# Editing a minibinder against Arabidopsis dual specificity protein phosphatase 1

The target was dual specificity protein phosphatase 1 from Arabidopsis thaliana.

Target sequence: MSSRDRGSPSSSSSSSSLPGIEKYNEKVKNQIQALVRVIKVARTYRDDNVPSLIEQGLYLGSVAAASNKNVLKSYNVTHILTVASSLRPAHPDDFVYKVVRVVDKEDTNLEMYFDECVDFIDEAKRQGGSVLVHCFVGKSRSVTIVVAYLMKKHGMTLAQALQHVKSKRPVASPNAGFIRQLQDLEKSMQVSDQFFSF

Starting binder: SKRKKIEIKIANLKQLILGLKFHLADLKEQIEELKDDYERVKNDDDDDMSEEYKKRRMYSIKQTIKEKKIEFKAAKLYKKVVEKILKKLEKLLQ

Modelled complex:
């Protein structure tokens, strides 16, 4: 091996060779990114606080929509389905709640809750009320439940149900894991049809 | 009118503050869930899981907790700033 003087740190980085400066810059970058995410969330509350009408008796929205008691009352919302890990009922004396505590991750099993969520929506409509289905942002978890409802109750394909929801709420975008679970639901419905079609 | 414009700004700031309050609560719960996940991986007795794989998972979980704590501090600070602005605007209407 050549001497230490020839090979070691000689050529690496001249102006940014101090490890403390690089760690400081990464810390500042991380802080700026965190603030950007926080501002985006806060603006959702300012700008996305009215639920989207999906069909008669069924609404979809963010936690901001779920907090907006007067609008919900004016829409005859009587039931709230919360699909989020950390949210508590904002108005427990005013609405009937069901809380499904799940995170918005691709490996989250949301399909195990489809039937009970569909039943909750159906019961509210039978009682003459309406349901708000929501998560924190209203883009993924709650959308997945509403799409599953449309598929199971109206016989829509995944493509039809998701297109319908997006037409009413353009920000709808379930994560890839939830899309796979909805594809599995669609396949299970098609297998039943094929079995009886013979 | 000037009064009506100030009232609209006040309503908007109240919605921002409410959103930040909920975001802080959500981050706190996410951090606690991640701490629980860390302990589960640390204490996993599955002989098929390599120690190197466990160390990488534990490191990834710790990095995510660190990011969430930074976001929590940013949200808390931003909420304080918005609250100060709200108080100033409310005084203008009195």
């Amino acid at each position: 091996m050549s001497s230490r003087d020839r090979g070691s740190p000689s050529s690496s980085s001249s102006s940014s060779s101090l490890p403390g400066i690089e760690k400081y810059n990464e810390k500042v970058k991380n802080q700026i990114q965190a603030l950007v995410r926080v501002i985006k969330v806060a603006r959702t509350y300012r700008d996305d606080n009215v639920p989207s009408l999906i069909e008669q008796g069924l609404y979809l929205g963010s936690v901001a929509a779920a907090s907006n008691k007067n609008v919900l009352k004016s829409y005859n919302v009587t039931h709230i389905l919360t699909v989020a890990s950390s949210l508590r009922p904002a108005h427990p004396d005013d609405f009937v709640y069901k809380v499904v505590r799940v995170v918005d991750k691709e490996d989250t099993n949301l399909e195990m809750y489809f039937d009970e969520c569909v039943d909750f929506i159906d019961e509210a409509k039978r009682q003459g009320g309406s349901v708000l289905v929501h998560c924190f942002v209203g883009k993924s978890r709650s959308v997945t439940i509403v799409v599953a409802y449309l598929m199971k109750k109206h016989g829509m394909t995944l493509a039809q149900a998701l297109q319908h929801v997006k037409s009413k709420r353009p920000v709808a975008s379930p994560n890839a894991g939830f899309i796979r679970q909805l594809q599995d639901l669609e396949k299970s419905m098609q297998v039943s049809d094929q079995f009886f079609s013979f | 009118s000037k009064r009506k414009k100030i009232e609209i700004k006040i309503a908007n700031l109240k919605q921002l503050i409410l959103g930040l309050k909920f975001h802080l609560a959500d981050l706190k719960e996410q951090i606690e869930e991640l701490k629980d996940d860390y302990e589960r991986v640390k204490n996993d007795d599955d002989d098929d899981m390599s120690e190197e794989y466990k160390k990488r998972r534990m490191y990834s979980i710790k990095q995510t907790i660190k990011e969430k704590k930074i976001e929590f501090k940013a949200a808390k600070l931003y909420k304080k700033v918005v609250e100060k602005i709200l108080k100033k605007l409310e005084k203008l209407l009195q």

All structures here were generated computationally, and the effects on binding were predicted from them rather than measured.

1. After G19I and D26P, the predicted interface was less stable than the starting one. On the binder's first helix, I19 reached target Y45 and A64 and P26 met target S86, while binder L16 and L20 left target A42. Proline lacks the backbone hydrogen-bond donor a helix needs, making it the likelier culprit, though it was never tried alone.

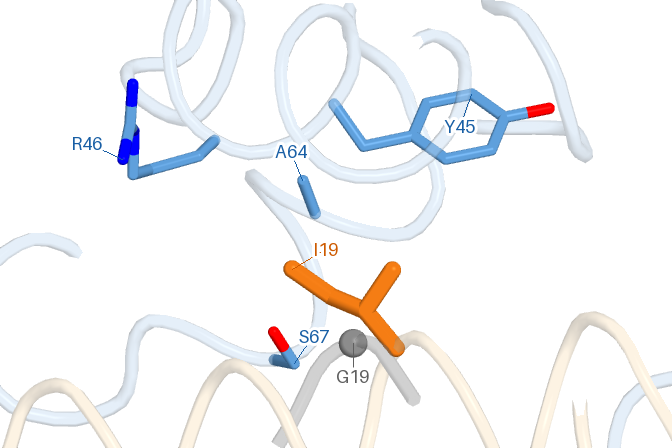
G19I beside target Y45, R46, A64 and S67, with the old side chain gray, the new one orange and target residues blue. Each close-up shows one of several predicted models, with close polar atoms joined by dashes; the text follows the consensus of the predictions, so the two can differ.

2. Basically, F22W with A25I moved predicted binding nowhere. Binder W22 kept the contact with target Y45, added a hydrogen bond to it and reached target V63, L87 and F136, while binder I25 only grazed target S86. The contacts did not explain why this broader footprint brought no gain.

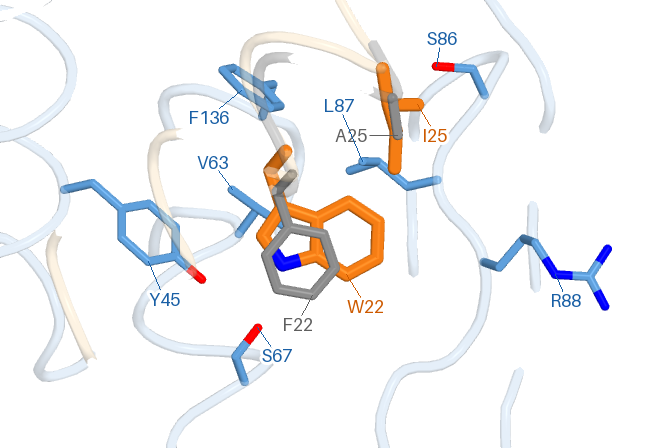
F22W and A25I with target Y45, V63, S86, L87 and F136.

3. Between the running best and the L16F, A75V variant, the better predicted binder was the running best, by far. Binder L16 had rested against target A42 and R46, and A75, on the binder's second helix, against target V38. The variant could not be placed reliably, perhaps because one or both sites lacked room for a larger side chain.

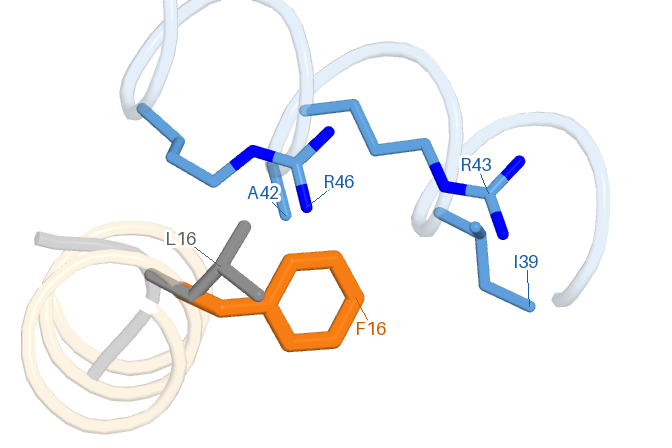
L16F with target I39, A42, R43 and R46.

4. After F22W and A75Y, the binder lost predicted affinity. Its Y75 reached target V41 as well as V38, but the binder shifted, its W22 leaving target Y45 and its Y78 leaving target I39. Since tryptophan had been tolerated in step 2, the bulky tyrosine was the more probable cause.

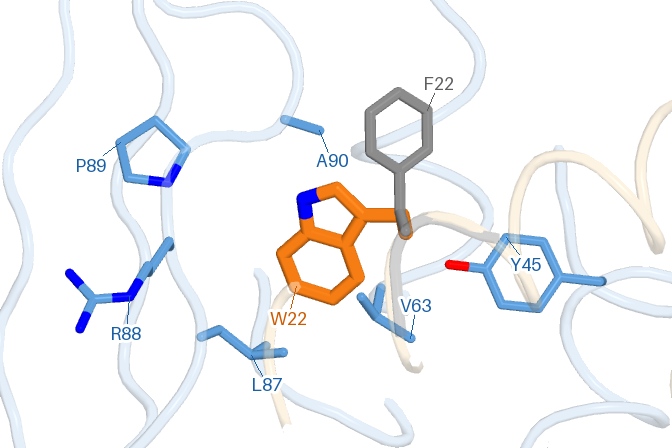
F22W with target Y45, V63, L87 and R88, the old binder overlaid on the new pose.

5. With D26E, the modelled interface was about as stable as before. The longer acidic side chain traded a glancing contact with target S86 for one with R88, apparently too marginal for the opposite charges to help.

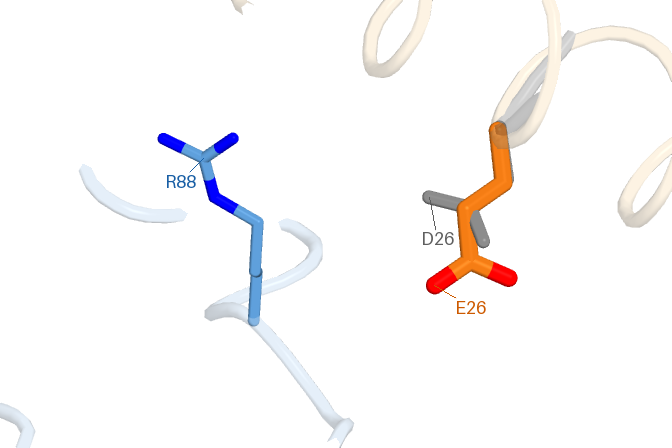
D26E with target R88, the old binder overlaid on the new pose.

6. Q15L with L18V left predicted binding essentially where it was. Binder Q15 had skimmed target Y45, R46 and N49, whereas leucine settled against R46. Binder position 18 made no consistent contact either way, so both sites seemed peripheral.

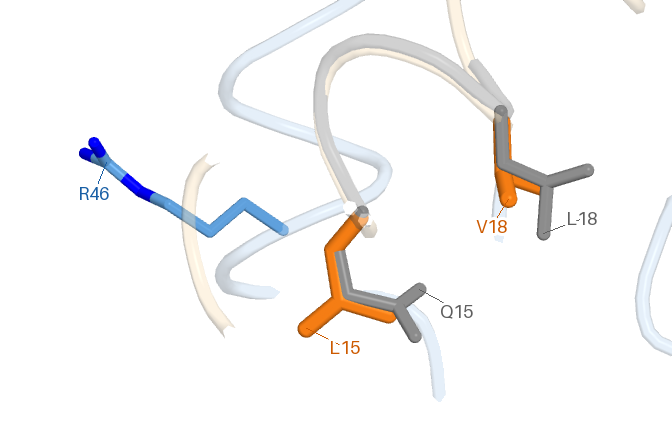
Q15L and L18V with target R46, the old binder overlaid on the new pose.

7. Of the running best and the H23W, I70Y variant, neither was predicted to bind better. Binder W23 spread from target V41 to V38 and F136, and binder Y70 added target K27 to N30 and Q31. Both rings were accommodated, but losses elsewhere, including binder F22's contact with target Y45, may have offset them.

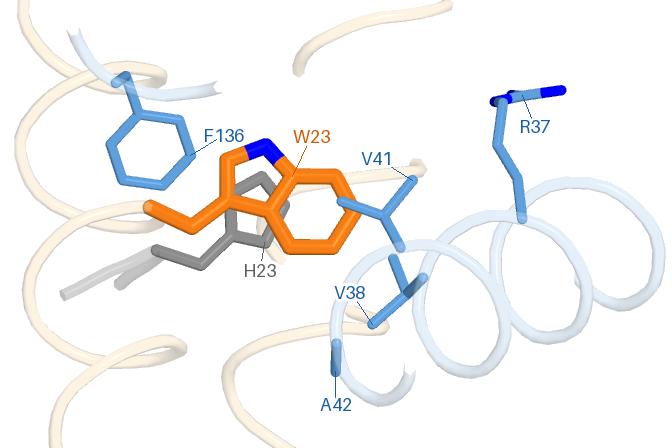
H23W with target R37, V38, V41, A42 and F136.

8. After Y78K, predicted affinity fell sharply. The tyrosine had lain against target V38 and I39, and with lysine no dependable binding arrangement emerged. This hydrophobic patch probably needed a broad nonpolar partner, and burying a charge there would be costly.

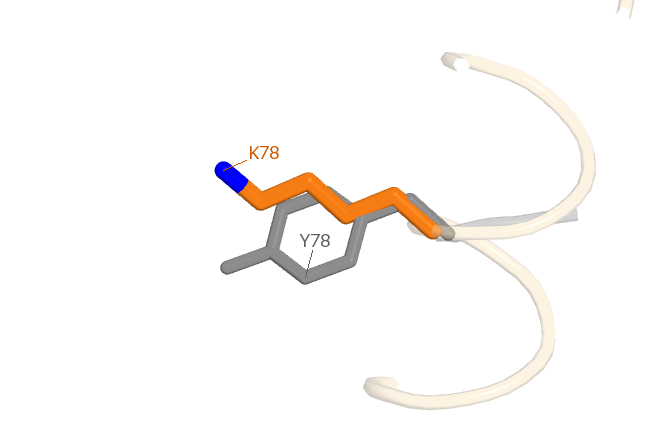
Y78K, the old binder overlaid on the new pose, with no target residue near enough to draw.

9. Following L16N and G19N, the predicted interface was far less stable. Binder L16 had covered target A42 and R46, and binder G19 had brushed target V41 and Y45. The variant's placement was uncertain, but polar amides would plausibly shed water here without finding good hydrogen-bond partners.

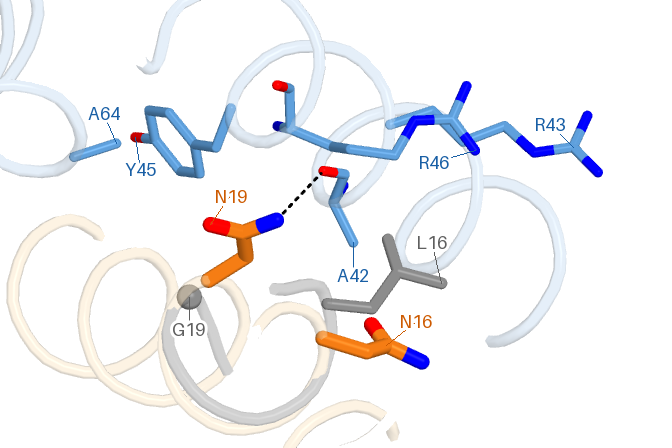
G19N and L16N with target A42, R43, Y45, R46 and A64.

10. G19L alone pushed predicted binding upward and replaced the start as the running best. Leucine lay against target Y45 and A64, apparently filling space that glycine left empty, and it also favors a helix. Binder F22 gained target V63 and L87, and binder D26 gained target F136, although contacts with target A42 and R46 were lost. The similar packing in step 1 strengthened the suspicion against proline.

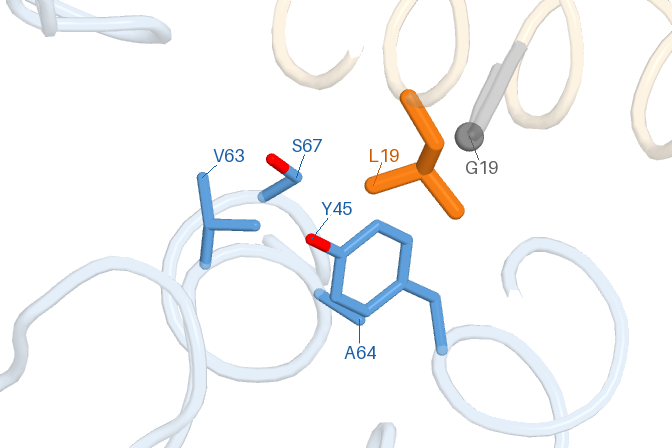
G19L with target Y45, V63, A64 and S67.

11. Between the running best and the L19S, H23I variant, the predictions favored neither. Binder S19 gave up target A64 but touched A42 and Y45 and hydrogen-bonded to the R46 backbone. Binder I23 extended from target V41 to A42 and Y45. Meanwhile binder E29 lost hydrogen bonds to target S85 and S86, possibly cancelling those gains, and neither edit was kept.

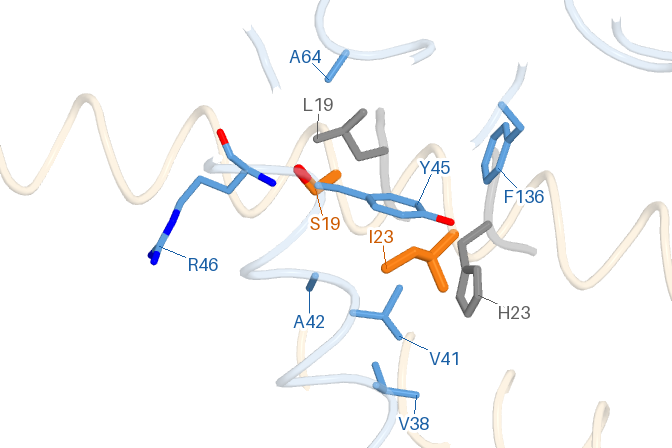
L19S and H23I with target V41, A42, Y45, R46 and A64.

12. After F22W and H23I, the binder showed a slight gain in predicted affinity, and both edits were carried forward. Binder W22 kept target V63 and exchanged L87 and F136 for A64 and S67. Binder I23 again covered target V41, A42 and Y45, a largely nonpolar helix face suited to isoleucine. Neither edit could be credited separately.

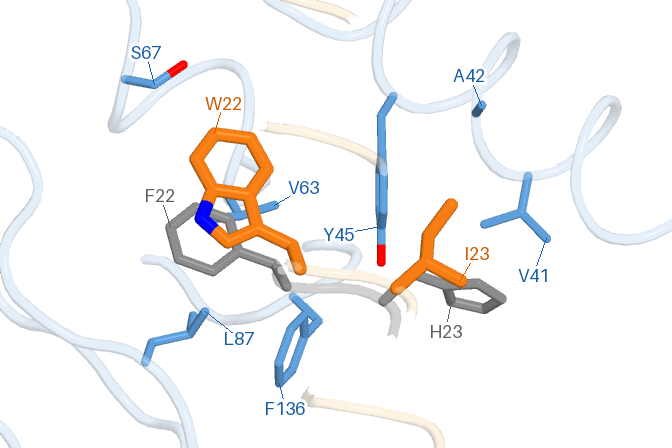
F22W and H23I with target V41, A42, Y45, V63 and S67.

13. With L19S and E33A, the predicted interface was far more stable, and this variant became the running best. Binder S19 kept target Y45 and exchanged R46 for A42. Binder A33 kept target K105 but released V103, and binder E29 gained a hydrogen bond to the backbone of target S86. Smaller side chains may have let the helix seat better, but the credit could not be divided, and L19S had brought no net gain in step 11's combination.

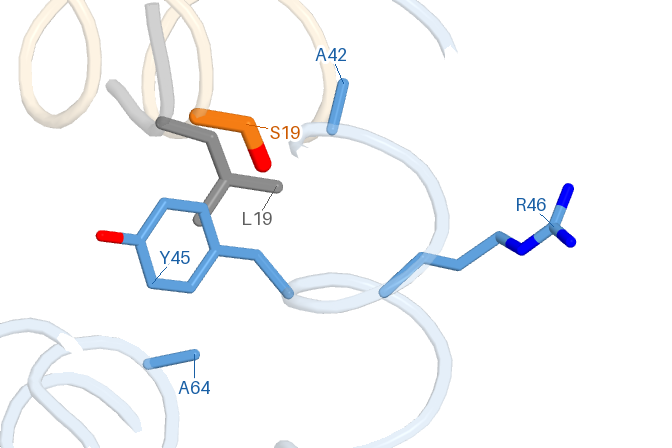
L19S with target A42, Y45, R46 and A64.

14. W22Y with D36W drove predicted binding steeply downward. Binder Y22 hydrogen-bonded to target S67 and reached F136, but lost Y45 and A64. Binder position 36 made no lasting contact before or after, while binder A25 and E29 left target F136 and V103, respectively. Disturbed packing along the helix was a plausible cause, though either edit could have been responsible.

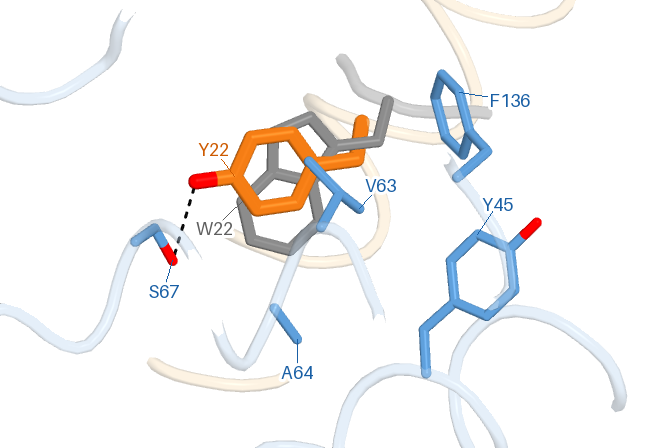
W22Y with target Y45, V63, A64, S67 and F136.

15. Of the running best and the L20M, I70Q variant, neither emerged as the better predicted binder. Binder M20 engaged target V38, which leucine had only brushed, while binder Q70 lost isoleucine's packing against target Q31. A small gain may have balanced a small loss.

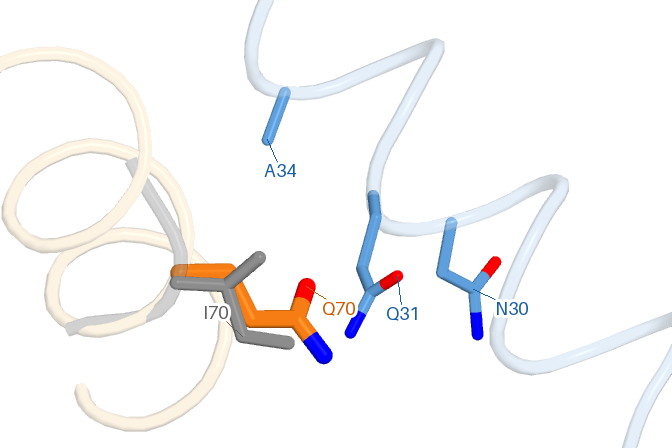
I70Q with target N30, Q31 and A34.

16. After E29M, the binder suffered a large loss in predicted affinity. The glutamate had hydrogen-bonded to the side chains and backbone of target loop residues S85 and S86, leaned on target V103 and formed a salt bridge with target R141. Methionine still touched both serines but made none of the polar bonds, suggesting that this site depended on the carboxylate.

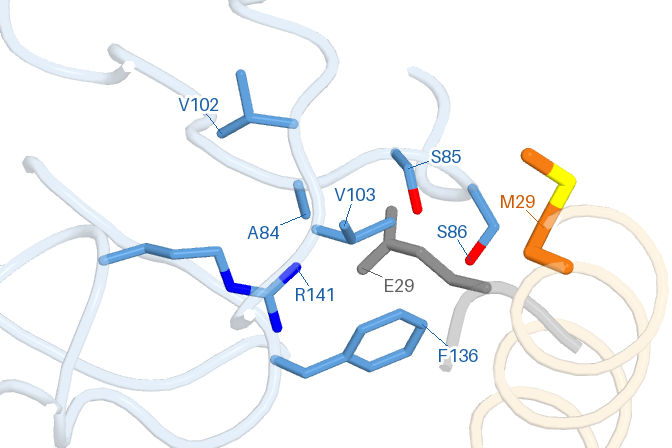
E29M with target S85, S86, V103, F136 and R141.

17. After the reversions W22F and I23H, the modelled interface was about as stable as before, and the running best stood. Binder F22 reached the same target residues as tryptophan had: Y45, V63, A64 and S67. Binder H23 kept target V41 and traded A42 and Y45 for V38. The edits from step 12 thus appeared dispensable in this background.

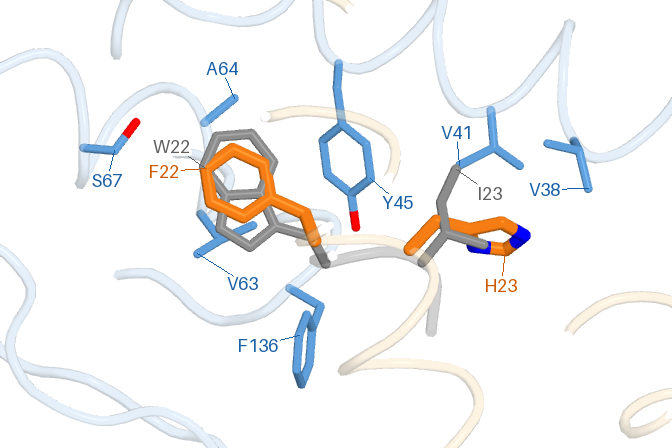
W22F and I23H with target V38, V41, Y45, V63, A64 and S67.

18. I23L with A25H pushed predicted binding far downward. Binder L23 traded target A42 and Y45 for V38, while binder H25 lost alanine's contact with target F136 and merely grazed V103. The binder shifted, pulling its W22 off target V63 and A64. Crowding by histidine was one possibility, although isoleucine had been tolerated there in step 2's different background.

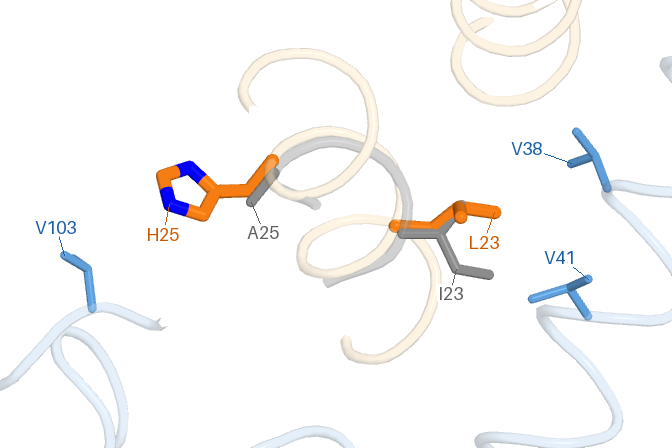
I23L and A25H with target V38, V41 and V103, the old binder overlaid on the new pose.

The best design overall came from step 13 and differed from the start by G19S, F22W, H23I and E33A. It was predicted to bind far better than the start, with a confidently modelled interface.

Final binder: SKRKKIEIKIANLKQLILSLKWILADLKEQIEALKDDYERVKNDDDDDMSEEYKKRRMYSIKQTIKEKKIEFKAAKLYKKVVEKILKKLEKLLQ

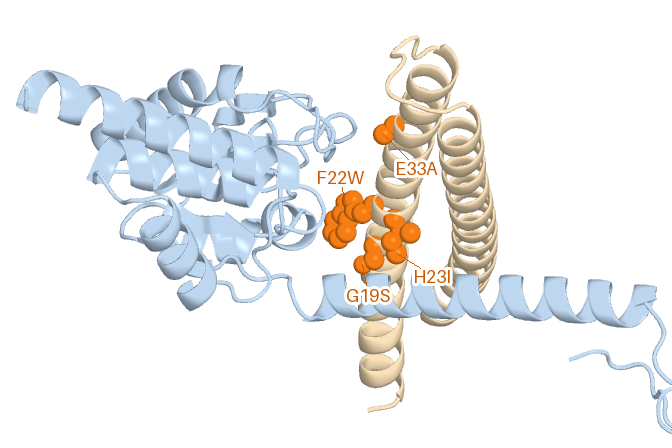
The final complex, with the target pale blue, the binder pale orange and side chains that differ from the start as orange spheres.

Against this target, the predictions favored two binder anchors: a glutamate at 29 for target S85, S86 and R141, and a tyrosine at 78 for the hydrophobic patch around target I39. They also favored phenylalanine or tryptophan at binder position 22, facing target Y45, V63 and A64, and accepted isoleucine or histidine at 23 against target V41. At binder position 19, leucine beat glycine, while serine did best alongside alanine at 33. Alanine remained the safest choice at binder positions 25 and 75.

The predictions argued against removing the binder's carboxylate at 29 or placing lysine at 78. Less certainly, because these edits came in pairs, they disfavored proline at 26, extra bulk at 75, histidine at 25, phenylalanine at 16, asparagine at 16 or 19, and W22Y together with D36W.